# Mutating an antibody Fv against an EthD domain-containing protein

The target is an EthD domain-containing protein from Actinomycetes.

Target sequence: MAKGILLVESHPSSPERDAEFNEWYETVHMPEVLALDGFVSARRFRPVRPGEPYVAVYDIEADDVTAAAKGVFAAAKSGGFNMSDSMQFDPPPAMRILELTAEQSAP

Starting Fv, numbered sequentially along each chain: VH: QVQLVQSGAEVKKPGASVKVSCKASGYTYPNVLYHWVRQAPGQGLEWMGETWVLYGILTYNEKFKGKATMTRDTSTSTAYMELSSLRSEDTAVYYCTIVFAKKVRDEYWGQGTLVTVSS VL: DIVMTQTPLSLSVTPGQPASISCRSSQSLVDSYGFNTLEWYLQKPGQSPKLLIYKVSNRYSGVPDRFSGSGSGTDFTLKISRVEAEDVGVYYCFQSNLDSITFGQGTKLEIK

Predicted starting complex, target first:
């Protein structure tokens, strides 16, 4: 069993739709992603600087972290998600798949 | 209402190139997949490639890598398939399709473009 | 790549009788979200293909309920409970995942 993350950067489609975007993301989209095999938890972050994206970090525990993370793409392609046009799609969300190599806690 | 209109039939000589267009209109949903499919006379359907607009991902059937090039013009909502180094075996009807990837499937096909390659 | 194999390749049916078309994949089609990404199309003579069934078992809008799809893993079936004259044409199965997209070779349905 390996550990990793799917890191997703996204923007609202416009400043006026920021609240709609965040509500959809947190109440509809995150639960749908967490329902996929291998996804165990998620955290979401608001940018502190204007113009920077929101970041979702999805924790993955699976034998193959890359295959599990690709489940998000497979679900999106097969119409498994309730997508919202309150999220910007041009450019699309940026996604990175990362494997855990080290973990430490402060004393 | 969604419409897909393809460019007209083409007659080409072996070695030439052709660029088939597919203009899509009447939609705003962002999670869209374009497919190109060909059908030689009397033959079955053959998938050529897919453009996943949401993520900007292009996937080609390996058979057509180096032969086919898919492009899009987002300002005109027009997809293109260019075929190079045409041979008589490339004579076929070329279809474009658009799939809206949502829970209730929504899908449209162009009328097809006949490309004839003959000397 | 995933190969889709249809059987039979040709089918002749008396009107009012059932028909069944099989599609087998060279690999399991279950994605990590649990969806099978298998579709069925009908191409009537002289027409563009039209979607009948999506995601294994969901009828597309306007498709009669005599058409049904089933299956999982590698084995999928399209059934027509009572064949009508308008059902003549070539039936294709189709799969799409992230790395592989393939049509079956087609099954021609004729009226006896």

All structures and binding effects here are computed, not measured, and may be mistaken.

1. VH Trp52Phe, in CDR-H2, outperforms the starting design in silico. Like tryptophan, the smaller ring lies against Phe73, Ala76 and Lys77 on a target helix. Nearby VH Tyr55 now reaches target Ala76, while VH Lys103 loses its salt bridge to target Glu32. A more compact ring may let the loop settle better on the helix. This mutant becomes the reference, the best design so far and the base for further mutations.

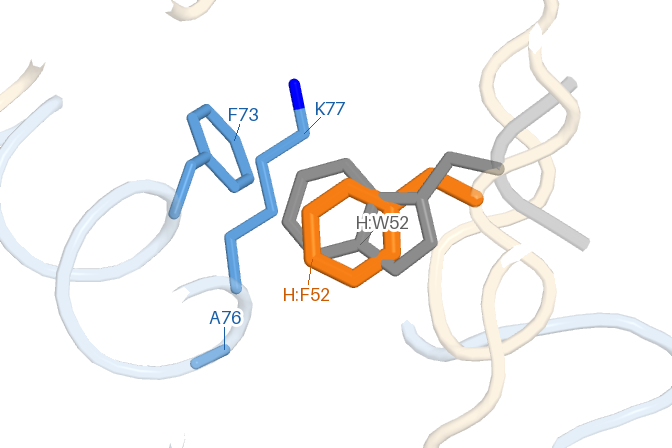
VH Trp52Phe, with the old side chain in gray, the new one in orange, and target Phe73, Ala76 and Lys77 in blue. Here and below, any dashes link polar atoms that lie close in one sampled model; the text counts only contacts that most of the models share.

2. VH Lys103Gln, in CDR-H3, performs about as well as the reference. Lysine makes a backbone-to-backbone hydrogen bond with target Gly79, whereas glutamine only grazes that residue. Neither the bond nor the positive charge seems to matter much, and lysine stays.

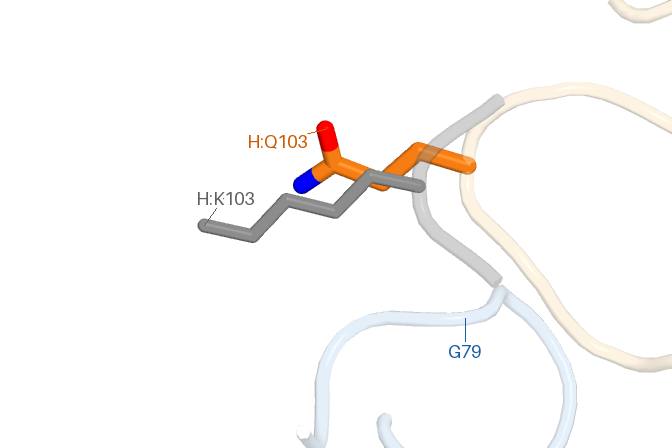
VH Lys103Gln beside target Gly79.

3. VL Lys55Ala, in CDR-L2, makes no real difference in silico. Lysine rests against target Ser78 and hydrogen-bonds to its backbone, while alanine has no lasting contact. Elsewhere, VH Thr28 and Tyr29 gain hydrogen bonds to target Asp85 and the Met83 backbone, respectively, which may offset the loss. The reference is unchanged.

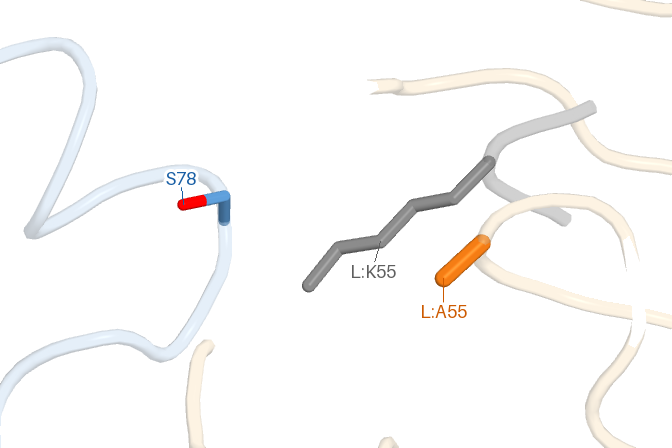
VL Lys55Ala beside target Ser78.

4. With VH Tyr55Lys, in CDR-H2, the design underperforms badly in silico. Tyrosine covers a nonpolar patch formed by target Phe73, Ala76, Pro93 and Met95, and the lysine mutant cannot be placed reliably on the target. Replacing a broad ring with a flexible, charged chain probably sacrifices packing and puts a charge where little can stabilize it.

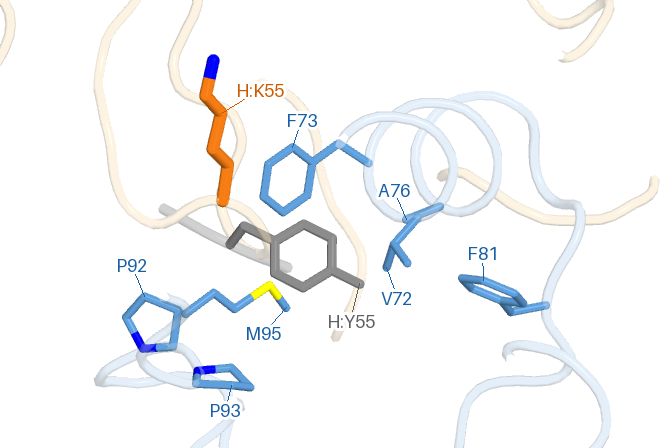
VH Tyr55Lys among target residues including Phe73, Ala76, Pro93 and Met95.

5. VH Phe52Leu comes out level with the reference in silico. Leucine keeps the contact with target Lys77 but gives up Phe73 and Ala76, while VH Tyr55 picks up target Val72. An aromatic ring is apparently optional here if another hydrophobic side chain takes its place. Phenylalanine is retained.

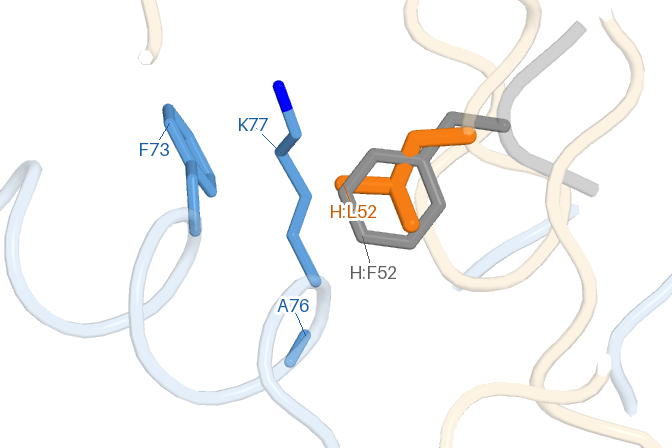
VH Phe52Leu with target Phe73, Ala76 and Lys77.

6. VH Leu54Phe, also in CDR-H2, underperforms in silico. Leucine sits against target Met83 and Phe89, and the ring extends that reach to Met87 and Pro93. However, VH Tyr55 loses target Pro93 and VL Tyr33 loses target Ala67. The extra bulk may displace its neighbor and shift the Fv, so touching more of the target locally need not help.

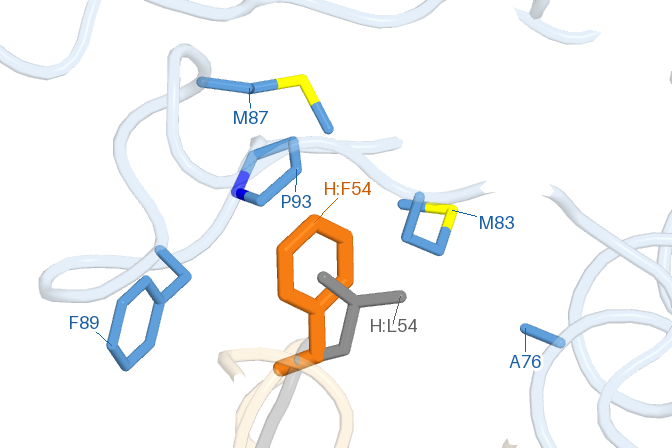
VH Leu54Phe among target residues including Met83, Met87, Phe89 and Pro93.

7. The VH Phe52Asn mutant underperforms the reference by a wide margin in silico. Where phenylalanine nestles against target Phe73, Ala76 and Lys77, asparagine leaves the complex without a dependable predicted arrangement. It is close in size to the tolerated leucine, so its polar amide is the likely problem.

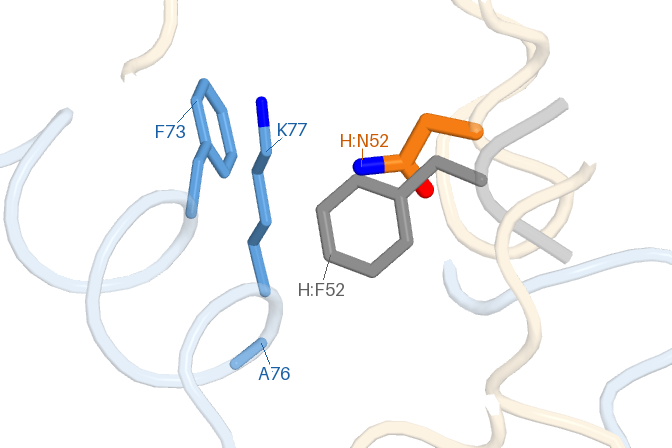
VH Phe52Asn with target Phe73, Ala76 and Lys77.

8. VH Gly56Ser, in CDR-H2, leaves predicted performance essentially unchanged. Both residues only skim target Pro92, and VH Tyr55 loses its contact with target Pro93. The added hydroxyl brings no evident benefit, so glycine stays.

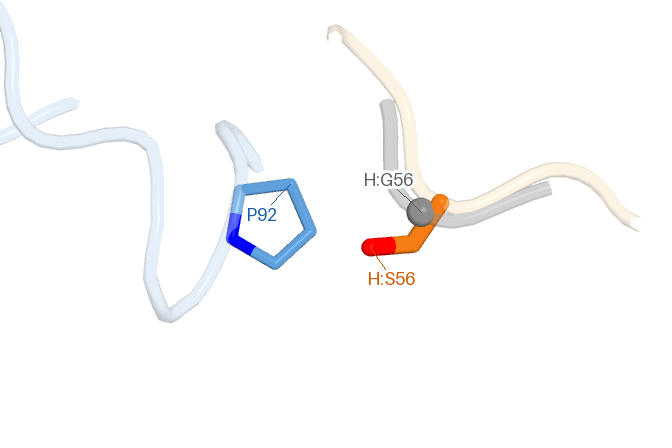
VH Gly56Ser near target Pro92.

9. VL Asn97Ala, in CDR-L3, ties with the reference in silico. The asparagine backbone hydrogen-bonds to target Lys77, and with alanine this fades to a marginal contact. That bond appears dispensable, but removing it gains nothing, and the mutation is not kept.

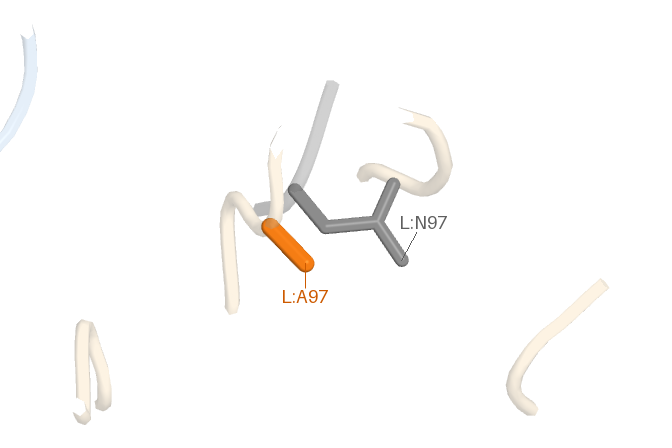
VL Asn97Ala, with no target residue near enough to be drawn.

10. VH Pro30Leu, in CDR-H1, outperforms the reference in silico. Proline touches Asp85 and Phe89 in a target loop, and leucine adds Ser84. VH Lys103 and VL Leu98 also gain packing against target Gly79 and Lys77, respectively, while VH Asn31 loses target Met83 and VL Lys55 lets go of target Ser78. The longer nonpolar side chain plausibly fits the loop better. The new reference carries VH Leu30 and Phe52.

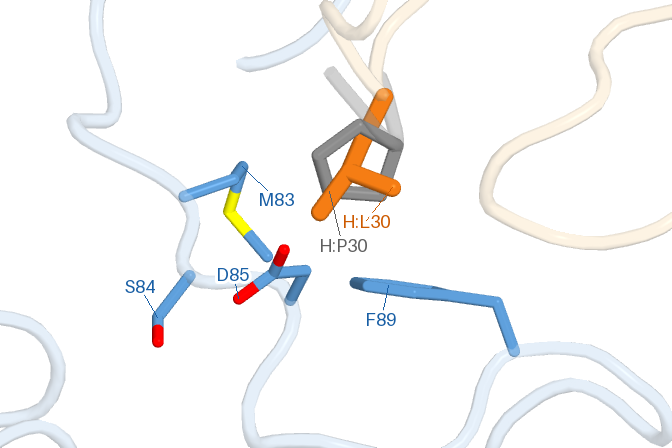
VH Pro30Leu against target Met83, Ser84, Asp85 and Phe89.

11. VL Lys55Tyr sharply underperforms in silico. Lysine now only brushes target Ser78, whereas tyrosine presses against it. Other contacts rearrange: VL Phe35 trades target Lys77 for Ala75, VH Tyr55 loses target Pro93, and VH Lys103 loses target Gly79, although VH Asn31 and VL Asn97 regain contacts. Since alanine is tolerated here, the likelier trouble is a bulky ring nudging the Fv out of position.

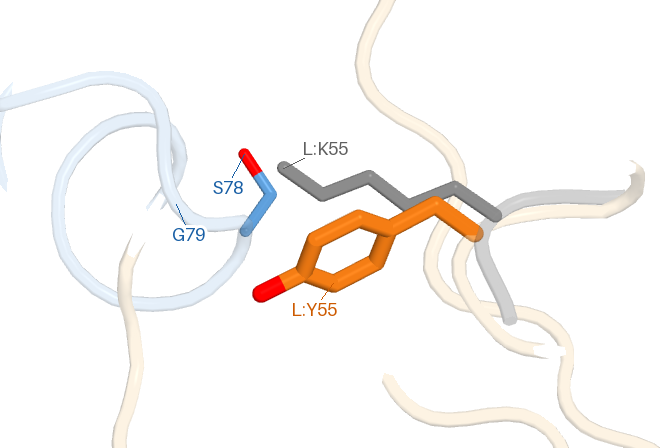
VL Lys55Tyr near target Ser78 and Gly79, with the old binder laid onto the new pose.

12. With VH Leu54Ile, the design outperforms the reference in silico. Both isomers lie against target Met83 and Phe89, so the contacts do not explain the gain. Isoleucine branches closer to the backbone and may fit more snugly without the bulk of phenylalanine. It joins VH Leu30 and Phe52 in the reference.

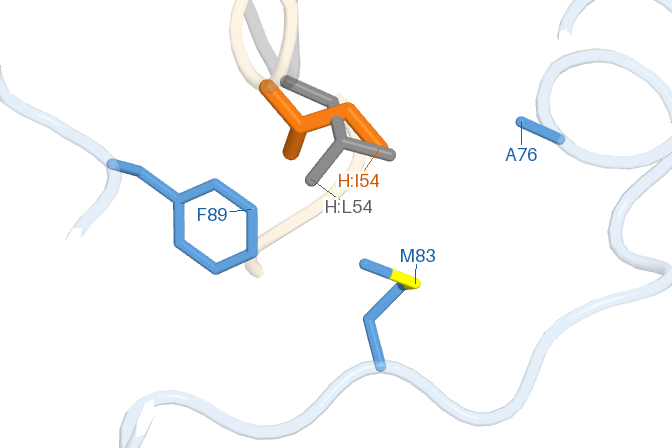
VH Leu54Ile with target Ala76, Met83 and Phe89.

13. VH Glu50Ala, in CDR-H2, underperforms severely in silico. Glutamate forms a salt bridge with target Lys77, and without it the prediction finds no trustworthy binding position. Because hydrophobic binder residues flank that lysine, its charge probably needs an acidic partner to make up for the water it loses.

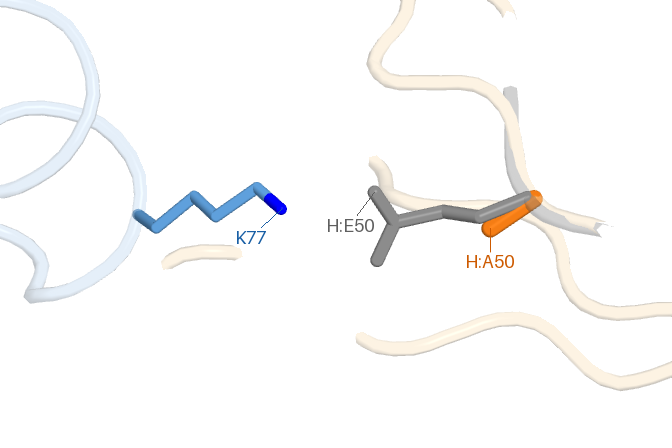
VH Glu50Ala beside target Lys77, with the mutant laid onto the earlier design's pose.

14. The VH Gly56Ala mutant underperforms in silico. Its methyl group turns a glancing contact with target Pro92 into a firm one, but framework residue VH Thr74 loses its packing against target Asp90, and VL Phe35 loses target Lys77. Size alone is a poor explanation, since serine is neutral in an earlier reference. The cause remains uncertain.

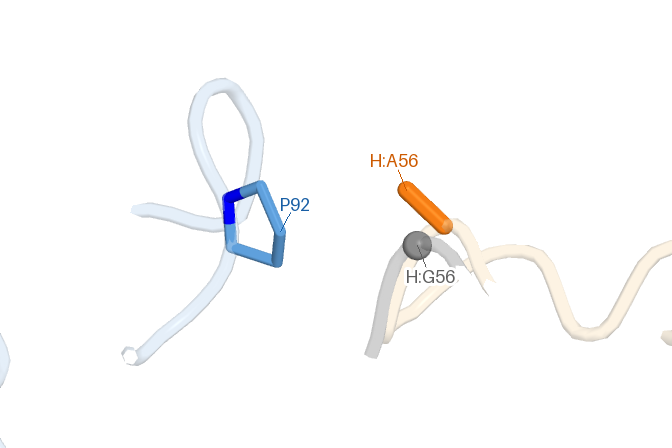
VH Gly56Ala near target Pro92.

15. VH Leu30Gln heavily underperforms the reference in silico. Leucine here spans target Met83, Ser84, Asp85 and Phe89, while glutamine keeps only a faint contact with Phe89. A polar amide may prefer water to this surface, leaving the target loop poorly held.

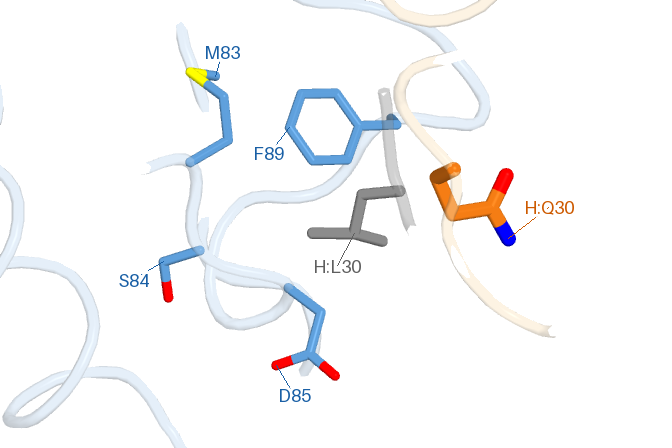
VH Leu30Gln with target Met83, Ser84, Asp85 and Phe89.

16. VH Leu30Tyr underperforms in silico. Tyrosine keeps leucine's contacts and adds hydrogen bonds to the backbone of target Ser84 and Asp85. At the target helix, however, VH Asn31 loses its hydrogen bond to the Ala76 backbone, VH Phe52 loses Phe73, and VL Phe35 loses Lys77. Accommodating the ring at the loop seems to loosen the hold on the helix.

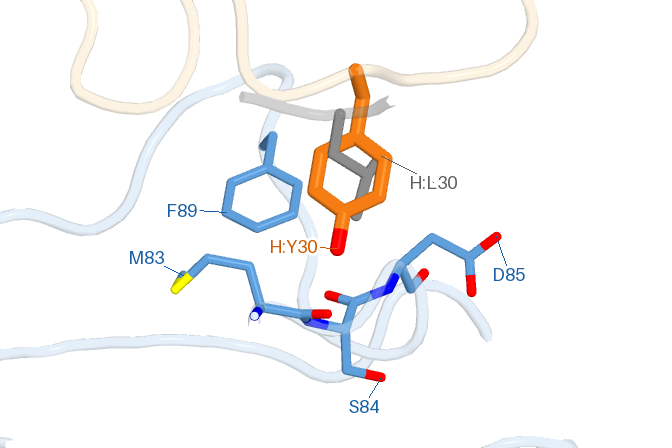
VH Leu30Tyr with target Met83, Ser84, Asp85 and Phe89.

17. With VH Leu30Arg, the design underperforms the reference in silico. Leucine's close fit along the loop gives way to slight contact with target Asp85 and Phe89. Arginine could in principle pair with that aspartate, but no salt bridge appears. Together with the other mutants here, this suggests that a medium-sized nonpolar side chain suits the site best.

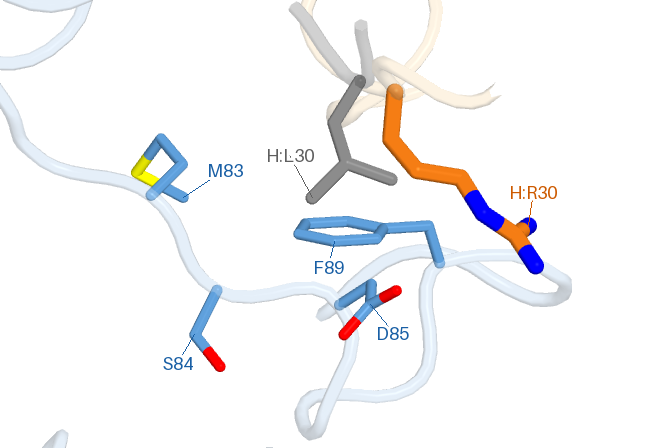
VH Leu30Arg with target Met83, Ser84, Asp85 and Phe89.

18. VH Tyr55Ile underperforms by a large margin in silico. Isoleucine still meets target Phe73 and Met95 but misses Ala76, and VH Leu30 loses target Met83. With lysine also faring badly, the patch appears to need the reach and flat face of a ring, beyond hydrophobicity alone.

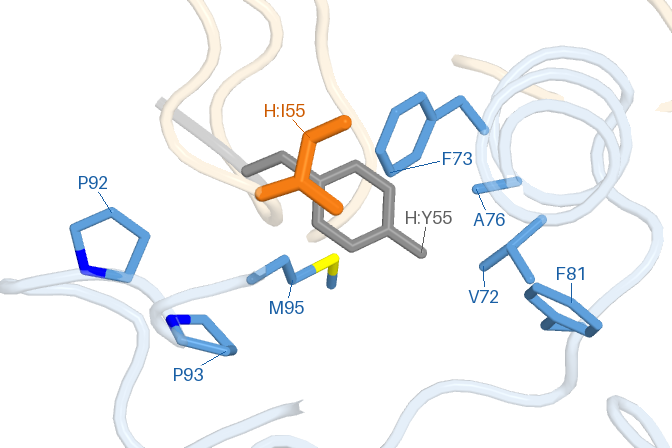
VH Tyr55Ile among target residues including Phe73, Ala76 and Met95.

The best design overall comes from mutant 12 and combines VH Pro30Leu, Trp52Phe and Leu54Ile with an unchanged VL. It far outperforms the starting design in silico, and its interface is predicted with confidence.

Final sequence: VH: QVQLVQSGAEVKKPGASVKVSCKASGYTYLNVLYHWVRQAPGQGLEWMGETFVIYGILTYNEKFKGKATMTRDTSTSTAYMELSSLRSEDTAVYYCTIVFAKKVRDEYWGQGTLVTVSS VL: DIVMTQTPLSLSVTPGQPASISCRSSQSLVDSYGFNTLEWYLQKPGQSPKLLIYKVSNRYSGVPDRFSGSGSGTDFTLKISRVEAEDVGVYYCFQSNLDSITFGQGTKLEIK

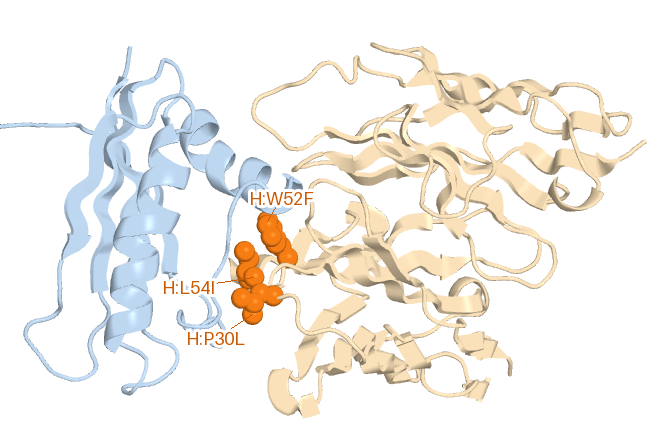
The whole final complex, with the target in pale blue, the binder in pale orange, and side chains that differ from the start as orange spheres.

The predictions favor a binder that holds both the target helix around Phe73, Ala76 and Lys77 and the loop around Met83 and Phe89. At the helix, they favor glutamate at VH 50 to pair with target Lys77, a hydrophobic residue at VH 52 (phenylalanine, or leucine about equally), and tyrosine at VH 55 to cover target Phe73, Ala76 and Met95. At the loop, they favor medium-sized aliphatic side chains: leucine at VH 30 and isoleucine at VH 54. VL Phe35 and Leu98 also rest on the helix, although their importance is untested. The modelled hydrogen bonds from VH 103, VL 55 and VL 97 each seem expendable.

The predictions argue against removing the acid at VH 50, placing polar or charged side chains on the hydrophobic contacts, and giving up the ring at VH 55. They also disfavor alanine at VH 56 and bulky rings at VH 30, VH 54 and VL 55, where added local contact comes with losses elsewhere in the interface.